Designing a minibinder against an IS3 family transposase

The target is an IS3 family transposase from Arthrobacter.

Target sequence: MLNRQFETATKHTKWATDVTEFTVGASKIYVSPVLDLHDNRIVSVMAGPSPSVKMVTDGLRTAISGLAPNERPLVHSDQGFQYRHTLWQDTLRGAGLTQSMSRKGTCLDNAAMEGFFSHLKEEWFRIQQPSTVEQFHIGLTEYLRWWNSTRIQQRLGYLSPDEYLAQTLATA

Starting binder sequence: DDDDDDDEDELYILPELIARARTRDEFRALLERFFEVARRRGYGGDGYFQIQFNPNGRGVIRPSPSR

Predicted structure:
């Protein structure tokens, strides 16, 4: 009864993904994370100068490479052109994964990713103001490690994503 | 040519060292080294970088050629 395919029981049950843009000097940088909705953990991130279908699909492939054979997360996104593209959809199908899409802001699964982007921008980008693309990548990588390992979150009972996952695995 | 071989080895090794870093200062220093080597090799200007996490939350950085 309680063991539904939705997002509450175990890791790699439901993933969310999206792309956001940053401006650093004269450059644009696009960041495409894959977020595990069980523990709010970042599974993979792509960051680069273009929000291409190739970039987001490589990020998906990277995330898939960490799955056990019986792990088949539902992959949720908005209706962006990347996720409607056959490259993205064929990658999911080839891995036996299910796609979910909704309009931005109309589903709780979108809200988790939107919340992550808001925290990334407010807690790091607007405060640290990286002045070069290289400083952006270094700081982004540091923020992502901190988010997973250290950043406590109320929804996780004031545990970090990594701590929450470890607790869940120990009680399984 | 020798520089090419050495840089390729460092770009292969540095992600593993980054994943094992125990302090924040060590982690930052290794990231700075990684991006310095990547810049010298021409990565990152028109390509993208990936970060993949394991259950322990340590990142692995690997350059990808441009798209």
């Amino acid at each position: 009864m309680l063991n539904r395919q939705f997002e509450t029981a175990t890791k790699h049950t439901k993933w969310a993904t999206d792309v956001t843009e940053f401006t650093v000097g004269a450059s644009k940088i696009y960041v495409s994370p894959v977020l595990d909705l069980h523990d709010n953990r970042i599974v993979s991130v792509m960051a680069g100068p273009s929000p291409s279908v190739k970039m987001v699909t490589d990020g998906l492939r990277t995330a898939i490479s960490g799955l056990a054979p019986n792990e088949r997360p539902l992959v949720h996104s908005d209706q962006g052109f990347q996720y409607r593209h056959t490259l993205w959809q064929d990658t999911l199908r080839g891995a036996g994964l299910t796609q979910s899409m909704s309009r931005k802001g109309t589903c709780l699964d979108n809200a988790a990713m939107e919340g992550f982007f808001s925290h990334l921008k407010e807690e790091w980008f607007r405060i640290q103001q990286p002045s070069t693309v290289e400083q952006f990548h270094i700081g982004l990588t540091e923020y992502l490690r901190w988010w997973n390992s250290t950043r406590i979150q109320q929804r996780l009972g004031y545990l970090s994503p990594d701590e929450y996952l470890a607790q869940t695995l120990a009680t399984a | 040519d020798d520089d090419d071989d050495d840089d390729e080895d460092e770009l292969y090794i540095l992600p593993e060292l980054i994943a094992r870093a125990r302090t924040r200062d060590e982690f930052r220093a290794l990231l700075e080294r990684f991006f310095e080597v990547a810049r010298r090799r021409g990565y990152g200007g028109d390509g993208y970088f990936q970060i993949q996490f394991n259950p322990n939350g340590r990142g692995v950085i690997r350059p990808s050629p441009s798209r």

All structures here are models, and every effect on binding is a computed estimate that no experiment has tested.

What does I61V, in the binder's second strand, do to the starting design? The variant ranks worse, so the start remains the incumbent, the best design so far. Valine rests against the target's T141 as isoleucine did, and the binder's I51 gains a contact with the target's L144. One methyl group less may mean a looser fit, though no lost contact shows it.

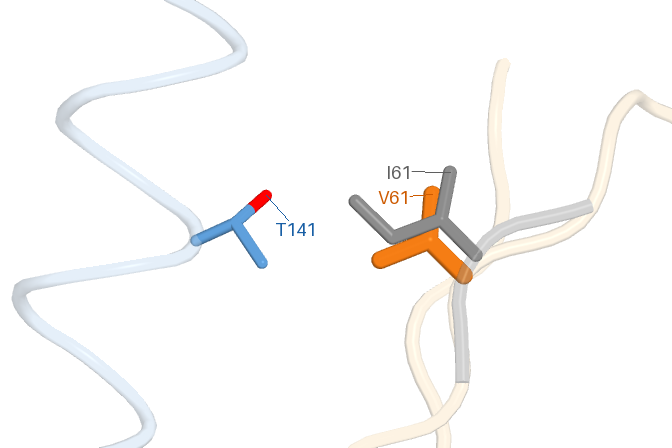
I61V beside T141, with the old side chain in gray, the new one in orange and the target's residues in blue. These views use one predicted model apiece and draw its polar contacts as dashes; a bond that most other predictions lack is treated as absent in the text.

How does S64I, in a loop near the binder's C-terminus, compare? It underperforms in silico and is dropped. Neither serine nor isoleucine keeps a steady hold on the target here. The binder's F53 loses contact with the target's R145, which suggests an indirect effect, but the contacts do not reveal its route.

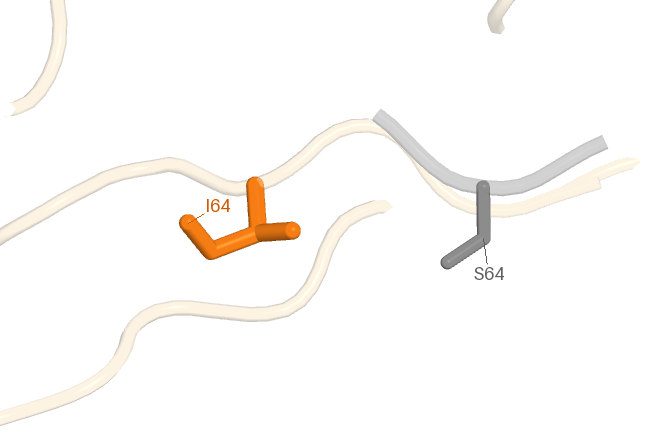
S64I, with the old binder laid onto the new pose and no target residue near enough to draw.

What about Y48R, in the loop before the binder's first strand? Predicted affinity falls sharply, and the incumbent stays. Tyrosine lies against the target's M46, M55 and D58 and hydrogen-bonds to D58. Arginine gives all of this up, leaning on the target's P49 and bringing its positive charge close to that of K54. Lost nonpolar contact and charge repulsion probably both contribute.

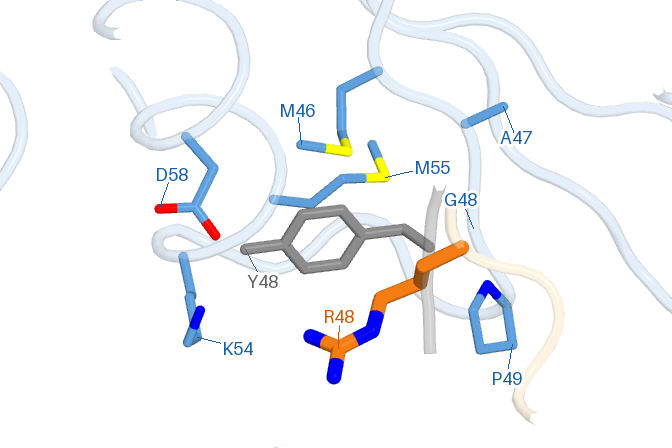
Y48R among the target's M46, P49, K54, M55 and D58.

Does I51V, within the binder's first strand, change the picture? The variant is expected to be a weaker binder and is set aside. The backbone hydrogen bond to the target's V45 survives, but the side chain trades the target's T141 for L144. Since the strands still pair, the likely cost is that the shorter valine fills the space beside the target's helix less well.

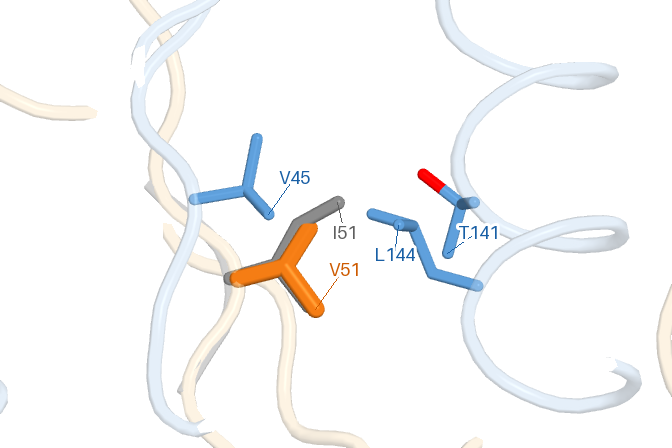
I51V with the target's V45, T141 and L144.

Where does F35I, on the binder's second helix, leave us? It is strongly disfavored by the calculation and goes no further. Phenylalanine spreads across the target's E134, H137 and I138, whereas with isoleucine the model cannot place the binder reliably. There are thus no new contacts to read, but a short, branched side chain plausibly cannot cover what the broad ring covers.

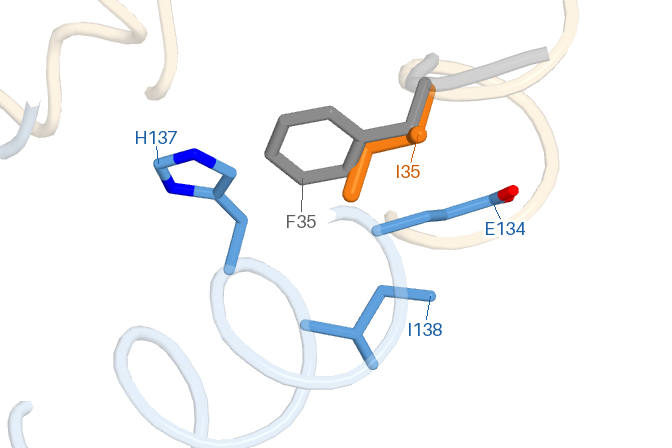
F35I near the target's E134, H137 and I138.

What happens with F49D, in the binder's first strand? The design ranks far worse, leaving the incumbent in place. F49 pairs its backbone with the target's A47 and sets its ring against H137. The aspartate variant yields no trustworthy docked arrangement. Removing the ring and putting a charge that is costly to bury in its place may be too much for this site.

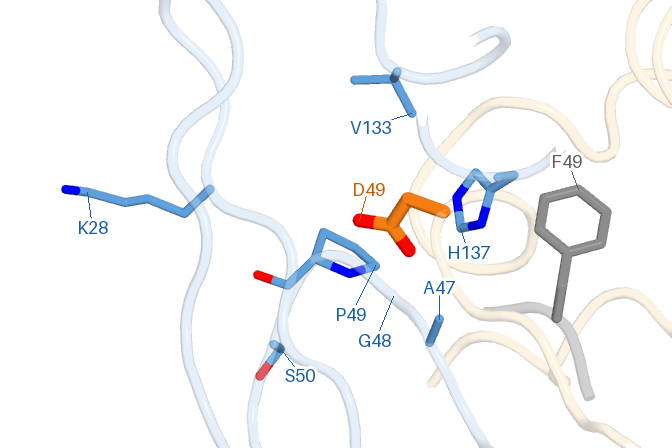
F49D laid onto the earlier design's pose, near target residues including A47, P49 and H137.

Will the charge reversal E32K, on the binder's second helix, matter? Predicted affinity falls, and glutamate is retained. E32 only grazes the target's E134 and I138, while lysine settles against I138. We might expect a positive charge to suit the neighborhood of E134, but no salt bridge appears, and the contacts leave the decline unexplained.

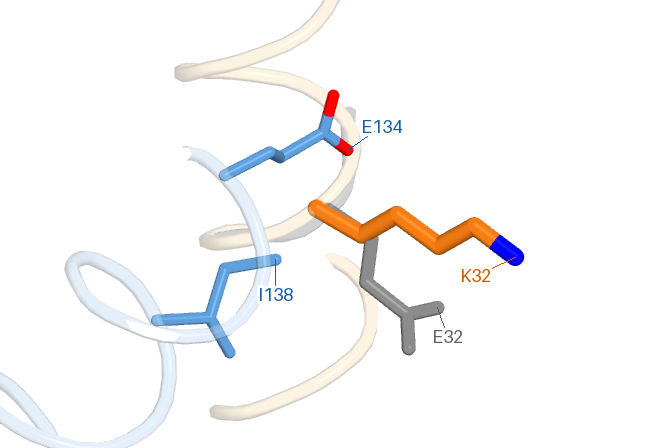
E32K beside the target's E134 and I138.

Returning to the binder's loop, how does Y48M fare? It is disfavored by the calculation, so tyrosine stays. Methionine preserves contact with the target's M46 and M55 and adds G48, but loses the contact and hydrogen bond with D58. The penalty is milder than for arginine, which suggests that nonpolar contact does part of the job, with the ring or its hydroxyl supplying the rest.

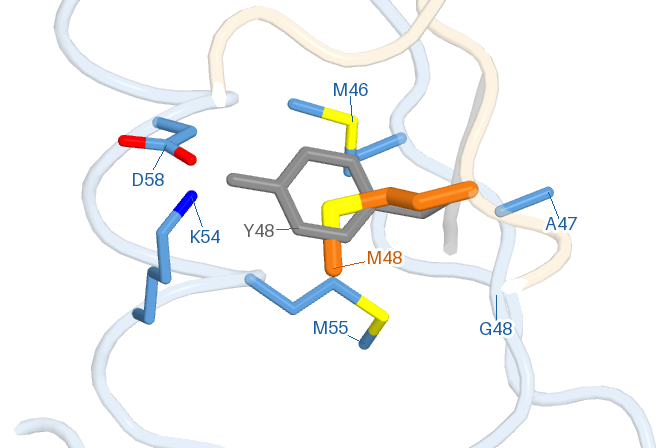
Y48M with the target's M46, G48, M55 and D58.

And what does methionine do in the binder's first strand, as F49M? This variant underperforms badly in silico and is discarded. Like phenylalanine, it bonds through its backbone to the target's A47 and touches H137, so the contacts alone do not explain the result. Perhaps a flexible chain cannot reproduce the fit of a flat, rigid ring against histidine.

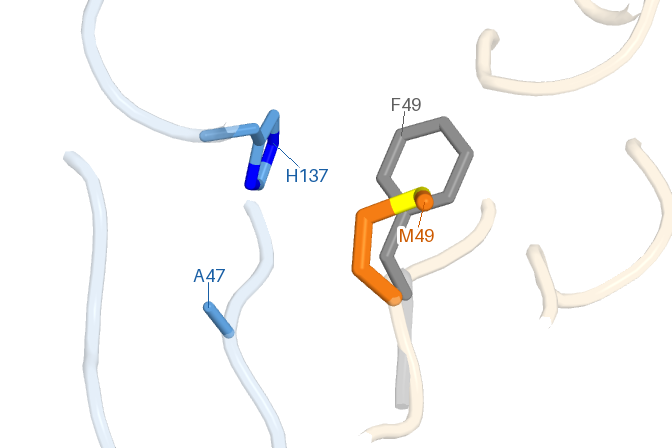
F49M with the target's A47 and H137.

What should we expect from F53I, farther along that strand? The model predicts a much weaker binder, and the incumbent holds. F53 nestles among the target's I42, L144 and R145 and pairs its backbone with V43. Isoleucine meets only L144 and N148, and that pairing disappears. The binder's I51 picks up nonpolar contacts, but its Q52 loses a hydrogen bond to the target's S65 and its I61 leaves T141. A smaller side chain seems to anchor this end of the strand poorly.

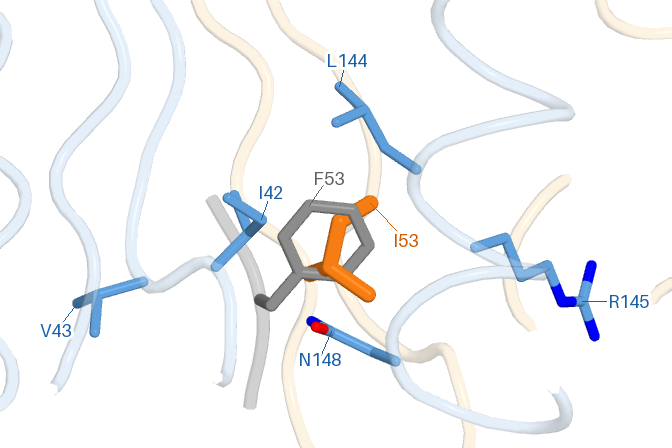
F53I among the target's I42, V43, L144, R145 and N148.

What comes of G59V, in the binder's second strand? It outperforms the start in silico and becomes the incumbent. Glycine has no side chain and no lasting target contact, whereas valine reaches the target's R145, whose long stem offers nonpolar surface. The binder's F53 also gains a backbone hydrogen bond with the target's R41, although the binder's I61 loses T141. The added contact, along with valine's general preference for strands, may account for the gain.

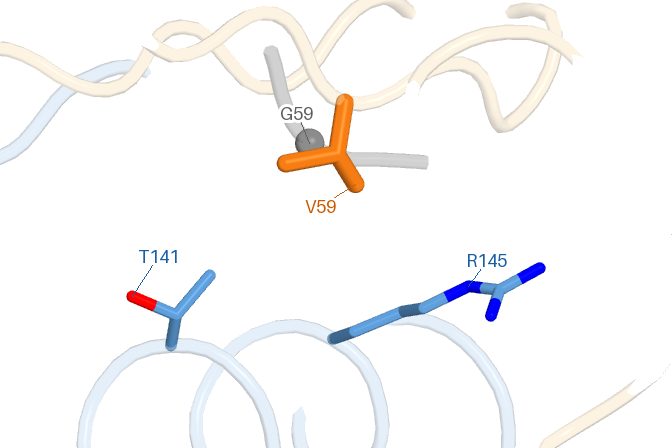
G59V near the target's T141 and R145.

With V59 in place, how does the binder respond to F49L? Predicted affinity falls steeply, and the edit is not kept. Leucine maintains the backbone bond to the target's A47 and the contact with H137, while the binder's N54 loses a backbone hydrogen bond with the target's R41. As with methionine, being hydrophobic and touching the same neighbors appears insufficient, which points toward the ring itself.

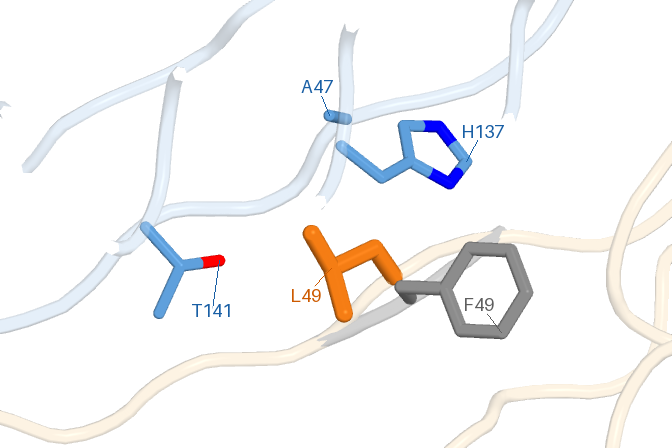
F49L with the target's A47, H137 and T141.

What is the effect of F27L, on the binder's second helix? It ranks far below the incumbent and is dropped. Phenylalanine spans the target's T141, E142 and R145, but leucine no longer reaches T141. The bond between the binder's N54 and the target's R41 goes too. The larger ring is probably needed to cover this stretch of the target's helix.

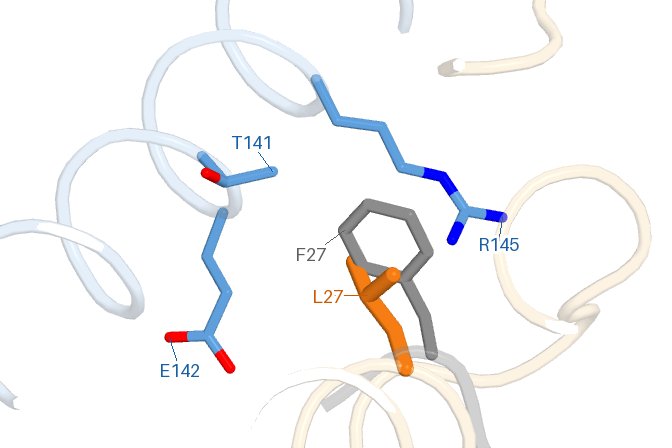
F27L against the target's T141, E142 and R145.

Next door on the binder, what does R28F bring? The variant is expected to be a weaker binder, so arginine remains. R28 lies along the target's I138 and E142 and forms a salt bridge with E142, while phenylalanine retains only I138. The binder's R24 takes up a salt bridge with E142, but apparently does not make up the difference. This position seems to benefit from both a nonpolar stem and a charged tip.

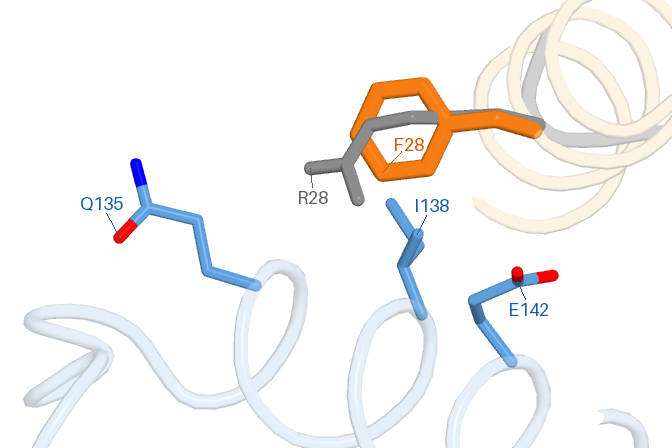
R28F with the target's Q135, I138 and E142.

Back in the binder's first strand, what does F49K give? The calculation disfavors it heavily, and the incumbent stands. Lysine merely brushes the target's A47 and P49, losing phenylalanine's backbone bond and its contact with H137. The binder moves on the target, and its Y48 comes away from the target's M46 and M55. With acidic, basic and aliphatic replacements all faring poorly, the best common explanation is the missing aromatic ring.

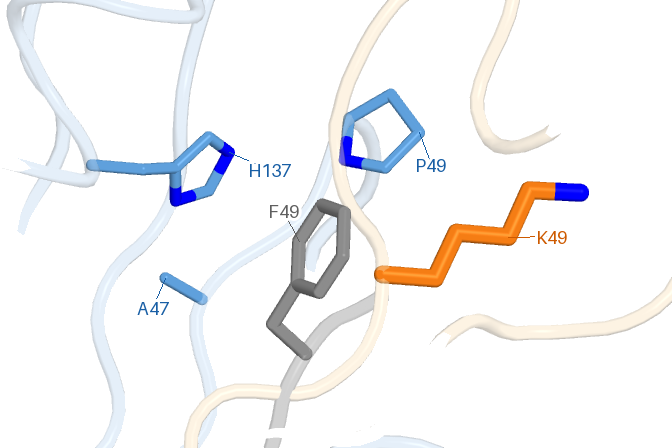
F49K near the target's A47, P49 and H137.

How about R24S, early in the binder's second helix? Predicted affinity is essentially unchanged, and the incumbent keeps its arginine. R24 makes only glancing contact with the target's E142, and serine does the same with R145. In this design, neither seems to contribute much directly.

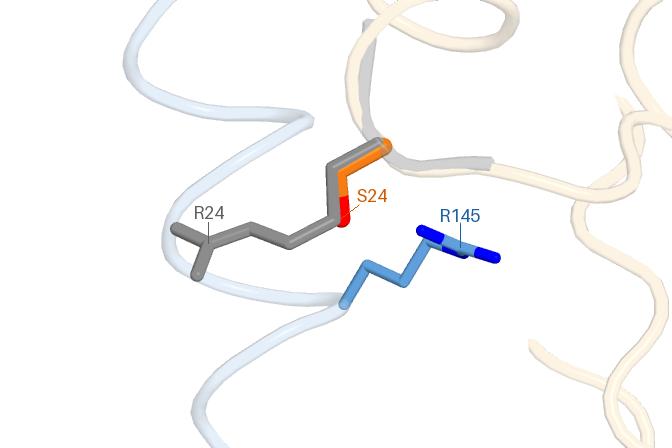
R24S near the target's R145.

What follows from V59E, in the binder's second strand? It underperforms the incumbent by a wide margin in silico, and valine stays. Glutamate keeps the contact with the target's R145 and even adds a salt bridge, so the contacts do not account for the loss. Glutamate may pay more to shed water than the bridge returns, or support the strand less well. A new salt bridge is no guarantee of a better prediction.

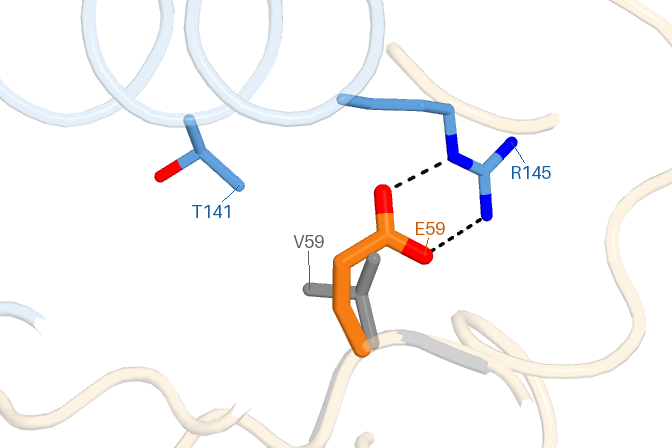
V59E with the target's T141 and R145.

What does the calculation make of F53W, in the binder's first strand? Predicted affinity rises, and this design, which also carries V59, becomes the incumbent. Tryptophan keeps phenylalanine's contacts with the target's I42, V43 and L144 and extends to N148, while giving up V45 and the backbone bonds with R41 and V43. The binder's I51 gains the target's L144, its Y48 exchanges the target's M46 for P49, and its Q52 loses hydrogen bonds to the target's T62 and S65. Taken with the isoleucine result, this suggests that filling the site with a large aromatic group can outweigh lost hydrogen bonds.

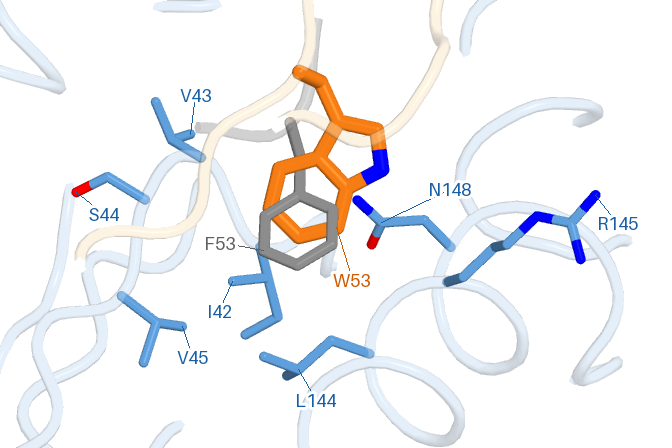
F53W among the target's I42, V43, V45, L144 and N148.

What does R24S do in a binder that carries W53? Here it ranks far worse and is rejected. R24 has no persistent target contact, and serine scarcely meets the target's E142. Yet the binder repositions: its I51 forms a backbone bond with the target's A47, its Y48 leaves the target's G48 and M55 for S27, and its E32 parts from the target's I138. The local contacts do not explain the movement, but the step shows that an edit neutral in one design can be costly in a close relative.

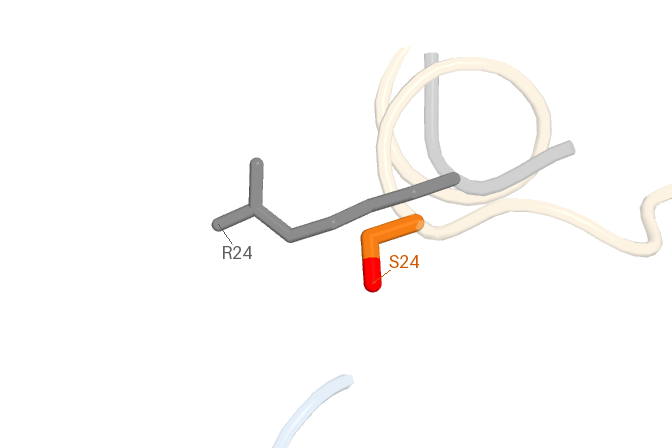
R24S, with no target residue close enough to be drawn.

The best design overall carries G59V and F53W. It ranks far better than the start, and its interface is modeled with confidence.

Final binder sequence: DDDDDDDEDELYILPELIARARTRDEFRALLERFFEVARRRGYGGDGYFQIQWNPNGRVVIRPSPSR

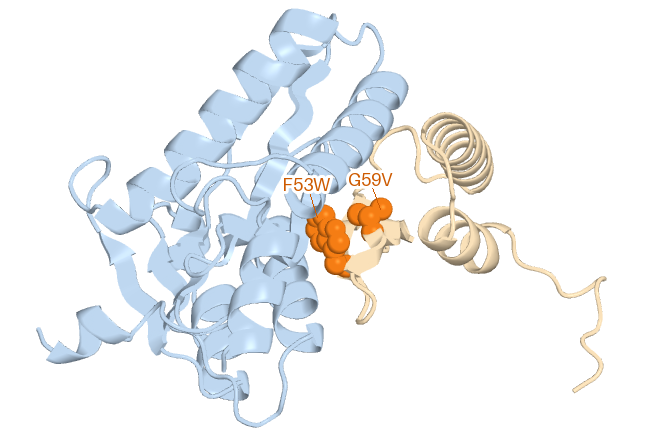
The whole final complex, with the target in pale blue, the binder in pale orange and the side chains that differ from the start as orange spheres.

So what does this target want from a binder? The predictions favor a strand that pairs with the target's V45 and A47 through the binder's I51 and F49, backed by well-fitting side chains. On the binder, that means phenylalanine at 49 against the target's H137, isoleucine over valine at 51, and a large aromatic at 53, with tryptophan the best tried, between the target's I42 and L144. Tyrosine is preferred at binder position 48, by the target's M55. In the binder's second strand, valine at 59 suits the target's R145, and isoleucine is favored at 61.

Along the target's helix from E134 to R145, the predictions favor the binder's rings at F27 and F35 and the salt bridge from its R28 to the target's E142. The binder's L31 and R39 also meet this helix, though neither is tested. The calculations argue against replacing the interface rings with aliphatic side chains, against charges at binder positions 48, 49 and 59, and against assuming that peripheral binder residues such as R24, E32 and S64 are free to change.